Substitutions in a minibinder against a Lysinibacillus DUF3168 protein

The target was a DUF3168 domain-containing protein from Lysinibacillus.

Target sequence: MALPFIELQRAVYQRLSNDAALLNLVAGVYDHVTEDTPFPFVYLGEPILNIDQEVKIEEIAEETIAIHVYHNQATSGEYGNKKVYEIIEAIHEALRYKMAIQSYEILQVTPREPRVLDDIDNVQKHGVITYKYKLLKTK

Starting minibinder: GAKAERRAEALALAEEFAELLREYRELEGDDGDERRRLQKELLFQLRSMSPYQFMMLQRYFRHEPESLREAFSPILEEYMSQSQ

Backbone model:
């Protein structure tokens, strides 16, 4: 049995990992990273800790997925938030069309305003874009 | 080796964060100043983490009680709502 949050996370991972435009901008899309993961990259966080995972009524569930973008200015020579926002734009385009998931129908997708977060040492840039999905159980 | 040291450091940071988060949760509704101080410390720790450390923190909470994960979610949301 797969929870809606796991199936959705997997579908997002698959869509982003196969998007040619996004892969042209990043070294990879990962659900696991190491200290040696090459920048820039996209990281999908833990499904269980995504911002909002609720079952509203009966067969309706909502899940908010945060998608993380990491870039390192020291190794790229690029400055400011431009690269991070280009990657975020590519993520948004890759997720523009509905995904098919096995146990649920996606009723609604609501993107949230993207953010570039403050980094304490200004060497790494961390972008975040979040999506709220409304799901209907199809069983 | 260096990989083992990095993993141990990430786990130690996750344990420290979880302890602060437990203190923060215990003050819900009780003390505005101390609770606010703990919130700022939790947010500062999140900003200080490498991507690997952040991942390890999230995975640390796989095995924590649901009540603690529920306390983490609004802190994480606040962190991700900040901007430069």
């Amino acid at each position: 049995m797969a929870l809606p949050f796991i199936e959705l996370q997997r579908a997002v991972y698959q869509r982003l990992s196969n998007d040619a435009a996004l892969l042209n901008l990043v070294a990879g899309v990962y659900d696991h990273v190491t200290e040696d993961t090459p920048f820039p990259f996209v990281y999908l966080g833990e499904p269980i800790l995504n911002i909002d995972q609720e079952v509203k009524i009966e067969e309706i569930a909502e899940e908010t997925i945060a998608i993380h973008v990491y870039h390192n200015q020291a190794t790229s020579g690029e400055y400011g938030n431009k690269k991070v926002y280009e990657i975020i734009e590519a993520i948004h385009e890759a997720l523009r069309y509905k995904m098919a998931i096995q146990s649920y129908e996606i009723l609604q997708v609501t993107p949230r305003e993207p953010r570039v977060l403050d980094d304490i040492d200004n060497v790494q840039k961390h972008g975040v874009i979040t999506y709220k999905y409304k799901l209907l159980k199809t069983k | 080796g260096a990989k083992a040291e990095r993993r141990a450091e990430a786990l130690a940071l996750a344990e420290e964060f979880a302890e602060l988060l437990r203190e923060y949760r215990e003050l819900e509704g009780d003390d505005g100043d101390e609770r606010r101080r703990l919130q700022k410390e939790l947010l500062f720790q999140l900003r200080s983490m490498s991507p690997y450390q952040f991942m390890m923190l999230q995975r640390y909470f796989r095995h924590e009680p649901e009540s603690l994960r529920e306390a983490f979610s609004p802190i994480l949301e606040e962190y991700m709502s900040q901007s430069q």

Every structure and change in binding described here was predicted by computer, and none was measured in the lab.

The first variant combined three binder substitutions, R47A, Q58L and S81Y. R47 had grazed the target's D118 and I120, and S81 its R115, while Q58 had hydrogen-bonded to target Y43 and rested against E46 and L49. This variant was predicted to be less able to bind, so the starting design remained the template, the best design so far and the basis for the next variant. Y81 gained contacts with target R112, R115 and T130, but L58 could not bond to Y43, and binder Q84 lost a backbone hydrogen bond to target V116. Those losses may have outweighed the gains, though no single substitution could be blamed.

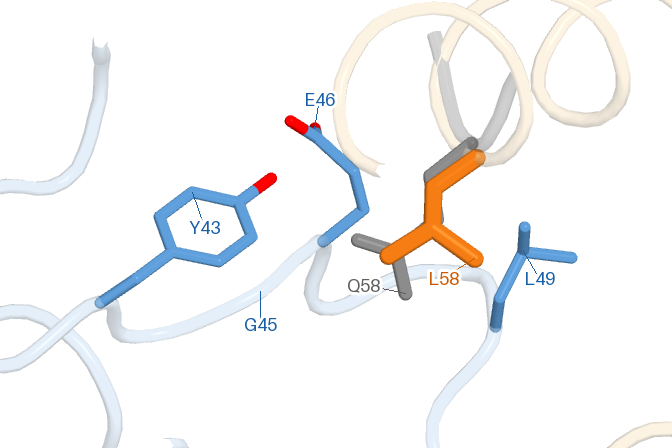
Q58L beside target Y43, G45, E46 and L49, with the old side chain in gray, the new one in orange and target residues in blue. Dashes in these pictures mark polar contacts in a single prediction; the text follows the consensus of the predictions, so the two can differ.

R6S shortened a first-helix arginine that had leaned on target E35 and formed a salt bridge with D36. The variant's modelled grip was about as tight as before, and the template was kept. Serine only brushed E35, which suggested that the salt bridge was dispensable.

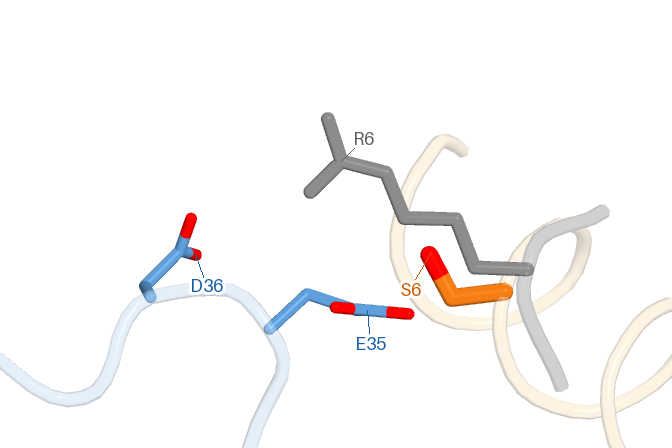
R6S near target E35 and D36.

S81I placed a branched, nonpolar side chain in the fourth helix, where serine had lightly touched target R115. The variant was predicted to be a worse binder than the template. I81 met target R112 and made a backbone hydrogen bond to R115, but other contacts went, including the bond from binder Q84 to target V116. Both variants with a larger residue at 81 lost that bond, so bulk here may have displaced the binder's tail.

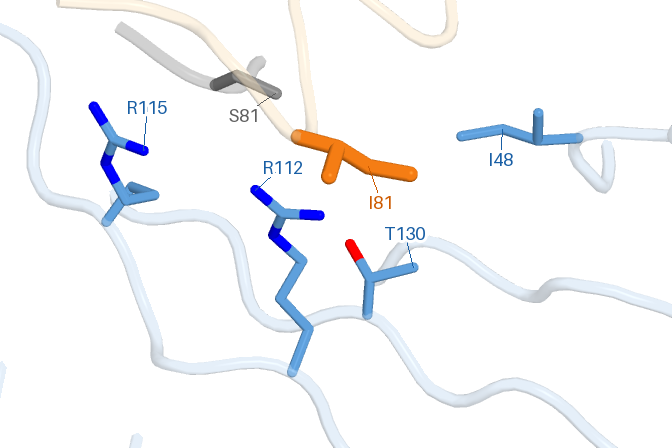
S81I with target I48, R112, R115 and T130.

R69W replaced a fourth-helix arginine that had lain across target I48 and L49. The mutant was expected to bind less avidly than the template. Tryptophan reached only L49, and the bond from binder Q84 to target V116 was again missing. A flexible arginine may have followed this hydrophobic surface better than a rigid ring could.

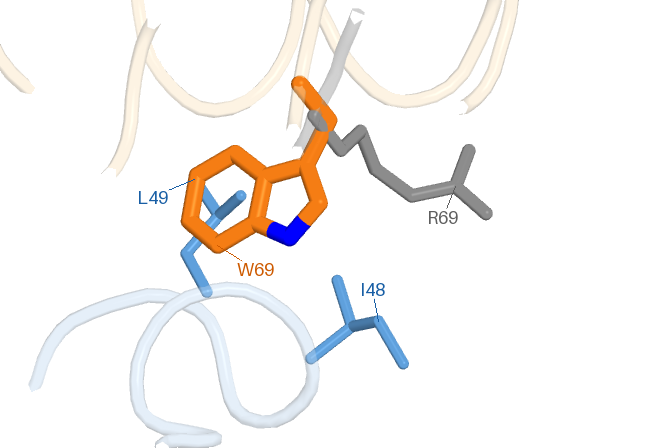
R69W beside target I48 and L49.

Y79E put a carboxylate in place of a fourth-helix tyrosine that had nestled against target L117 and H126 and hydrogen-bonded to the histidine. The model suggested that affinity fell far below the template's. No reliable bound arrangement emerged, so the new contacts were unknown. Removing an aromatic ring and bringing a charge next to a leucine was a plausible cause.

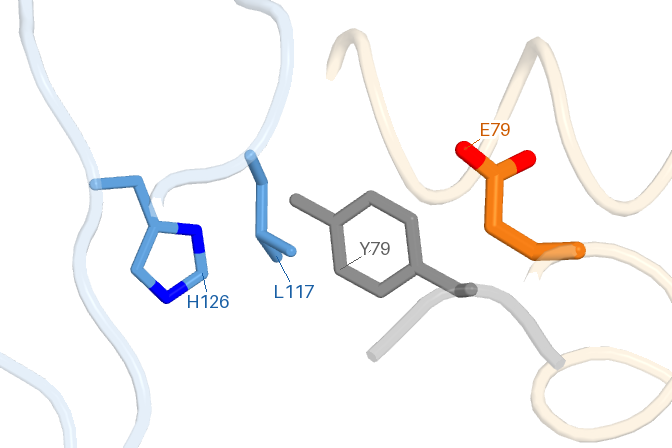
Y79E laid onto the earlier design's pose, with target L117 and H126.

F54Y added a hydroxyl to a third-helix ring that had sat against target H68. The substitution was predicted to leave the binder less able to bind. Y54 touched both Y43 and H68, yet binder P51 lost target F39, and binder Q58 and R69 both lost target L49. Making room for the hydroxyl may have shifted the neighbouring contacts.

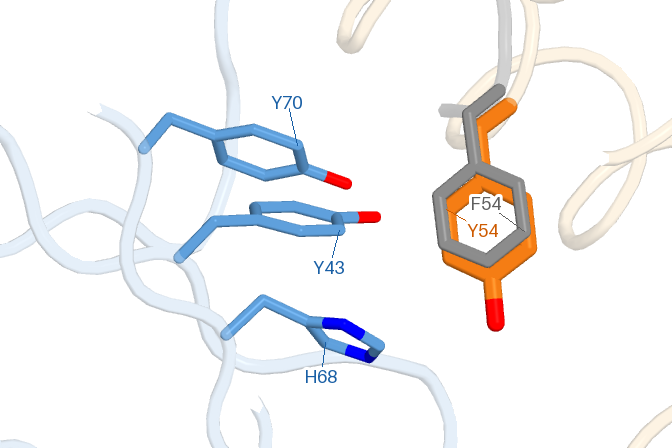
F54Y among target Y43, H68 and Y70.

The next variant carried P51Y, R59K and E77Q. In the third helix, P51 had tucked against target F39, F41, Y70 and Q124, and R59 had hydrogen-bonded to target H32 and the D31 backbone while pairing with E46. E77, in the fourth, had touched target I51. The predicted grip was neither clearly tighter nor looser, and the template stayed. Y51 kept the proline's partners and added hydrogen bonds to the backbone of target T34 and E35. K59 retained only E46, and Q77 left I51. Gains and losses may have cancelled, but they were not tested separately.

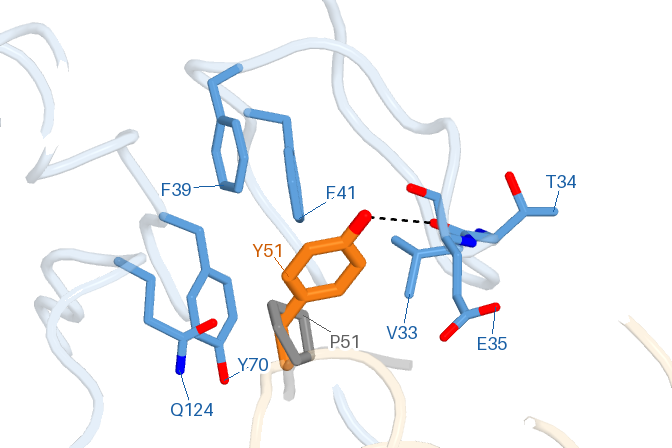
P51Y with target V33, T34, E35, F39, F41, Y70 and Q124.

P74R changed a fourth-helix proline that had made no consistent contact with the target. The variant was computed to be a better binder and became the template. R74 lay against target I51, while binder E70 gained target L49 and I51, and binder F54 gained target Y43, although a few contacts elsewhere lapsed. Proline cannot donate a helical backbone hydrogen bond, so the benefit may have come from a more regular helix as well as from the arginine's reach.

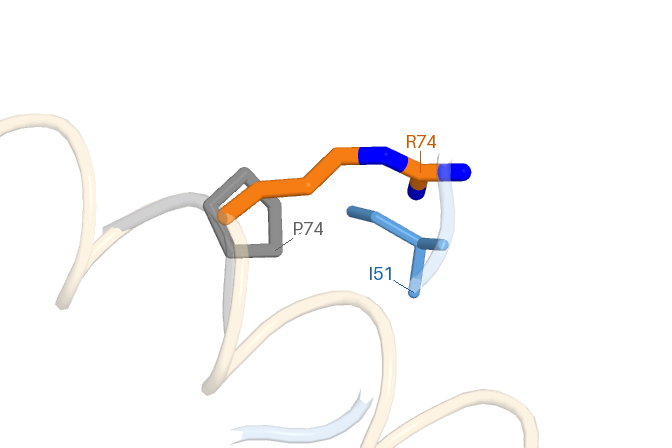
P74R beside target I51.

On the template now carrying R74, E70M replaced the glutamate resting on target L49 and I51. The mutant was expected to bind about as avidly as the template and was not retained. Methionine touched only I51, so making this side chain more hydrophobic apparently offered little.

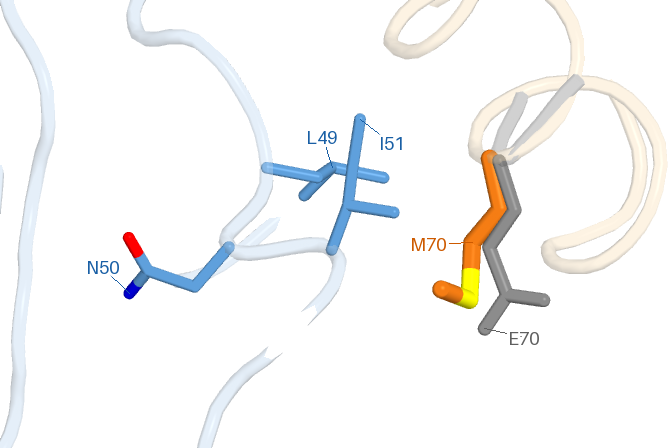
E70M near target L49, N50 and I51.

S48G, L76E and E77L came together. S48, in the second helix, had skimmed target I120. In the fourth, L76 had lacked a steady target partner, and E77 had only grazed target I48 and R112. The model suggested higher affinity, and all three substitutions joined the template. L77 settled on I48, E76 brushed it, and G48 still skimmed I120. Binder Q58, R62 and R69 gained packing against target G45, E46 and L49, respectively, though binder R59 lost its salt bridge to E46. Matching leucine to isoleucine was an appealing explanation, but no variant isolated its contribution.

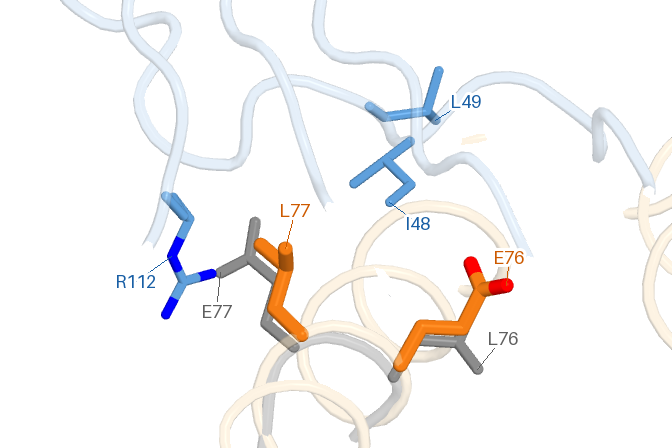
E77L and L76E with target I48, L49 and R112.

Q58D shortened and charged a third-helix glutamine, which in this template had lain against target G45 and E46 and hydrogen-bonded to Y43 and the E46 backbone. The variant was predicted to be less able to bind. Aspartate kept both hydrogen bonds but lost G45, while binder S73 let go of target L49 and binder M80 of target I48. A negative charge beside E46 was probably unwelcome. The earlier variant containing Q58L had also fared worse, consistent with a preference for a neutral, polar side chain.

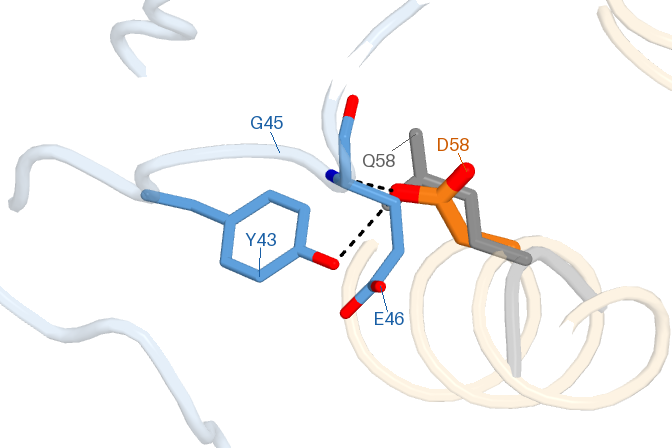
Q58D beside target Y43, G45 and E46.

Y79Q exchanged the tyrosine against target L117 for a neutral amide. The variant was modelled as a worse binder than the template. Glutamine still touched L117, so the contacts alone did not explain the decline. Together with the larger predicted loss for Y79E on an earlier template, the result suggested that this site favored a broad aromatic surface and tolerated negative charge especially poorly.

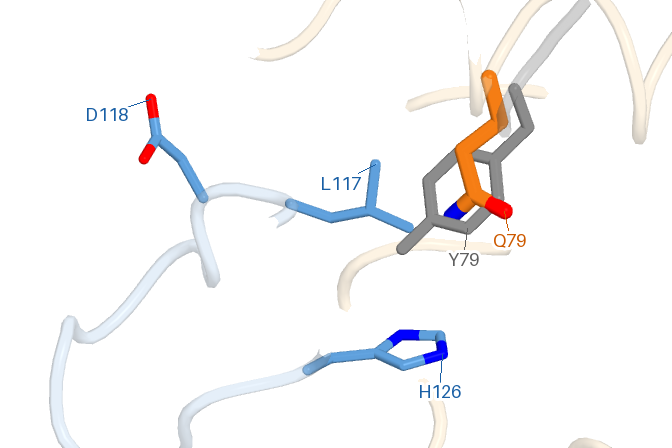
Y79Q with target L117, D118 and H126.

S50T added a methyl group to the loop serine just before the third helix, which had hydrogen-bonded to target E35. The mutant was expected to bind much as the template did and was not carried forward. Threonine preserved the bond and added packing against E35. The hydroxyl common to both residues probably did whatever work was needed.

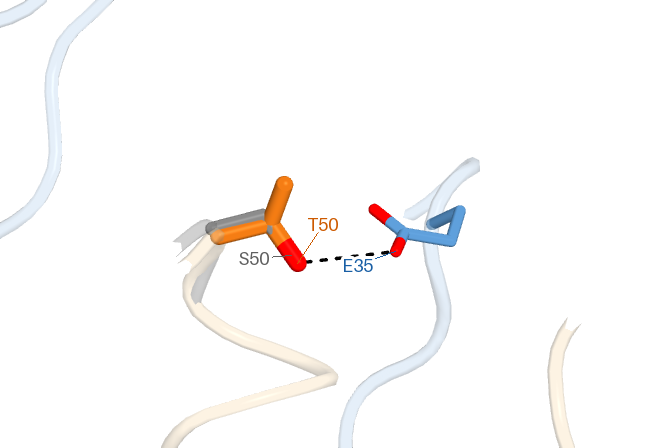
S50T beside target E35.

M80F introduced a ring where a fourth-helix methionine had fitted among target I48, A66, H68 and V128. The model suggested a large drop in affinity and could not place the binder with confidence. Both residues are hydrophobic, so shape was the likelier problem: methionine can bend into a space that may be too narrow for a flat, rigid phenyl ring.

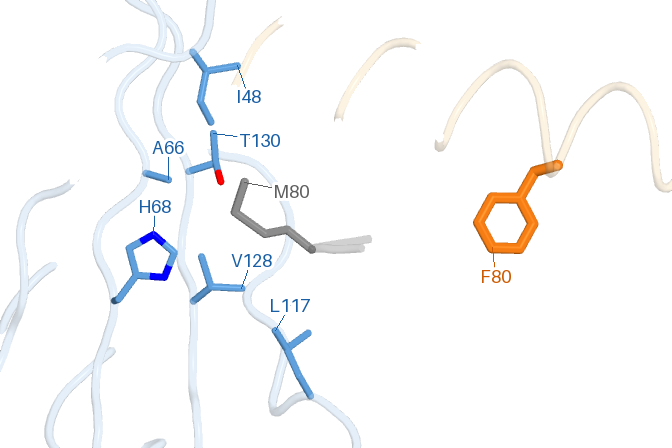
M80F laid onto the earlier design's pose, with target I48, A66, H68, L117, V128 and T130.

F44Y altered a second-helix phenylalanine that had no lasting target contact in this template. The variant was predicted to be about as able to bind as before, and the template was unchanged. Tyrosine reached target I120, but that extra contact with a loop seemed to matter little.

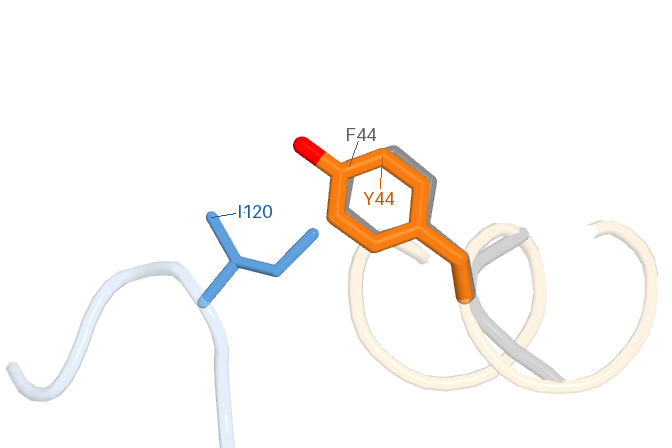
F44Y near target I120.

F44Y was then combined with E70V and F72R in the fourth helix. E70 had rested on target L49, while neither phenylalanine had steadily touched the target. The variant's predicted grip was far looser, with no trustworthy complex to inspect. Because F44Y alone had made little difference, suspicion fell on the other two substitutions.

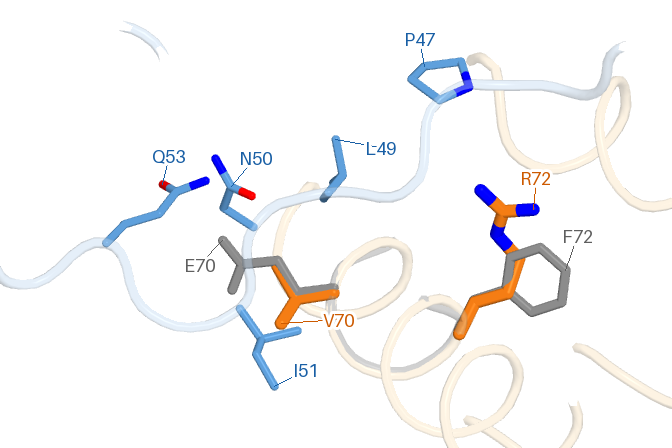
E70V and F72R laid onto the earlier design's pose, with target P47, L49, N50, I51 and Q53.

Another variant joined S50T to E70V and F72R, changing the serine bonded to target E35, the glutamate on target L49 and the phenylalanine without a steady partner. It was computed to be a far worse binder than the template, and its placement was again uncertain. S50T had also been tolerated alone, which further implicated the shared pair without separating its members. Valine is a poor helix former, and arginine at 72 might have disturbed hydrophobic packing within the binder itself.

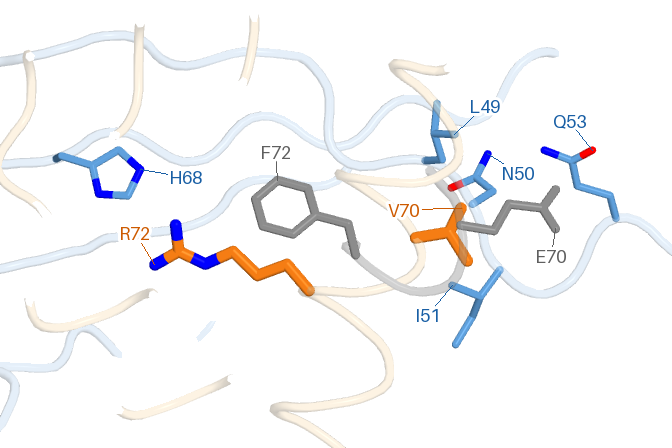
E70V and F72R laid onto the earlier design's pose, with target L49, N50, I51, Q53 and H68.

The best design overall carried S48G, P74R, L76E and E77L. It was predicted to bind far better than the starting design, and its interface was modelled with confidence.

Final minibinder: GAKAERRAEALALAEEFAELLREYRELEGDDGDERRRLQKELLFQLRGMSPYQFMMLQRYFRHEPESLREAFSRIELEYMSQSQ

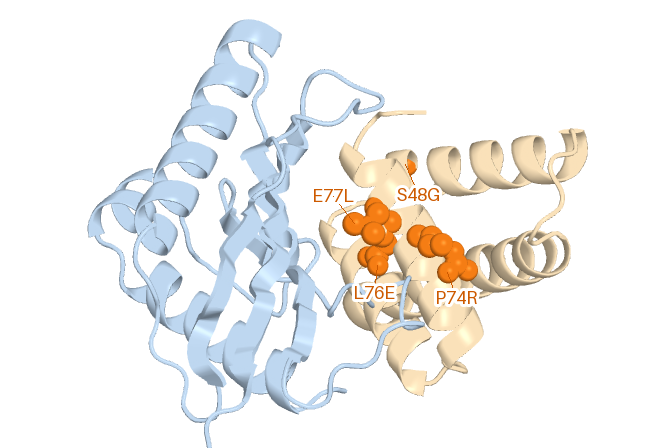
The whole final complex, with the target in pale blue, the binder in pale orange and side chains that differ from the start as orange spheres.

The predictions favored a binder whose third and fourth helices carried most of the interface. On the third, P51, F54 and M55 supplied nonpolar surfaces for target residues including F41, Y70, Y43 and H68. Beside them, a neutral amide at binder position 58 suited target Y43 and the E46 backbone, while binder R59 hydrogen-bonded to target D31 and H32 and binder R62 paired with target E46. On the fourth helix, the predictions favored an aromatic residue at 79 against target L117 and a flexible methionine at 80 among target I48, A66, H68 and V128. They also favored arginine over proline at 74, and leucine at 77 against target I48, at least in the company of binder G48 and E76.

The binder substitutions to avoid were glutamate or glutamine at 79, aspartate at 58, phenylalanine at 80, tyrosine at 54, tryptophan at 69, isoleucine at 81 and the E70V and F72R pair. Positions 6, 44 and 50 tolerated the single substitutions tried, as 70 did methionine. Several variants gained a local contact without any predicted benefit, so a new side chain was best judged by what happened across the whole interface.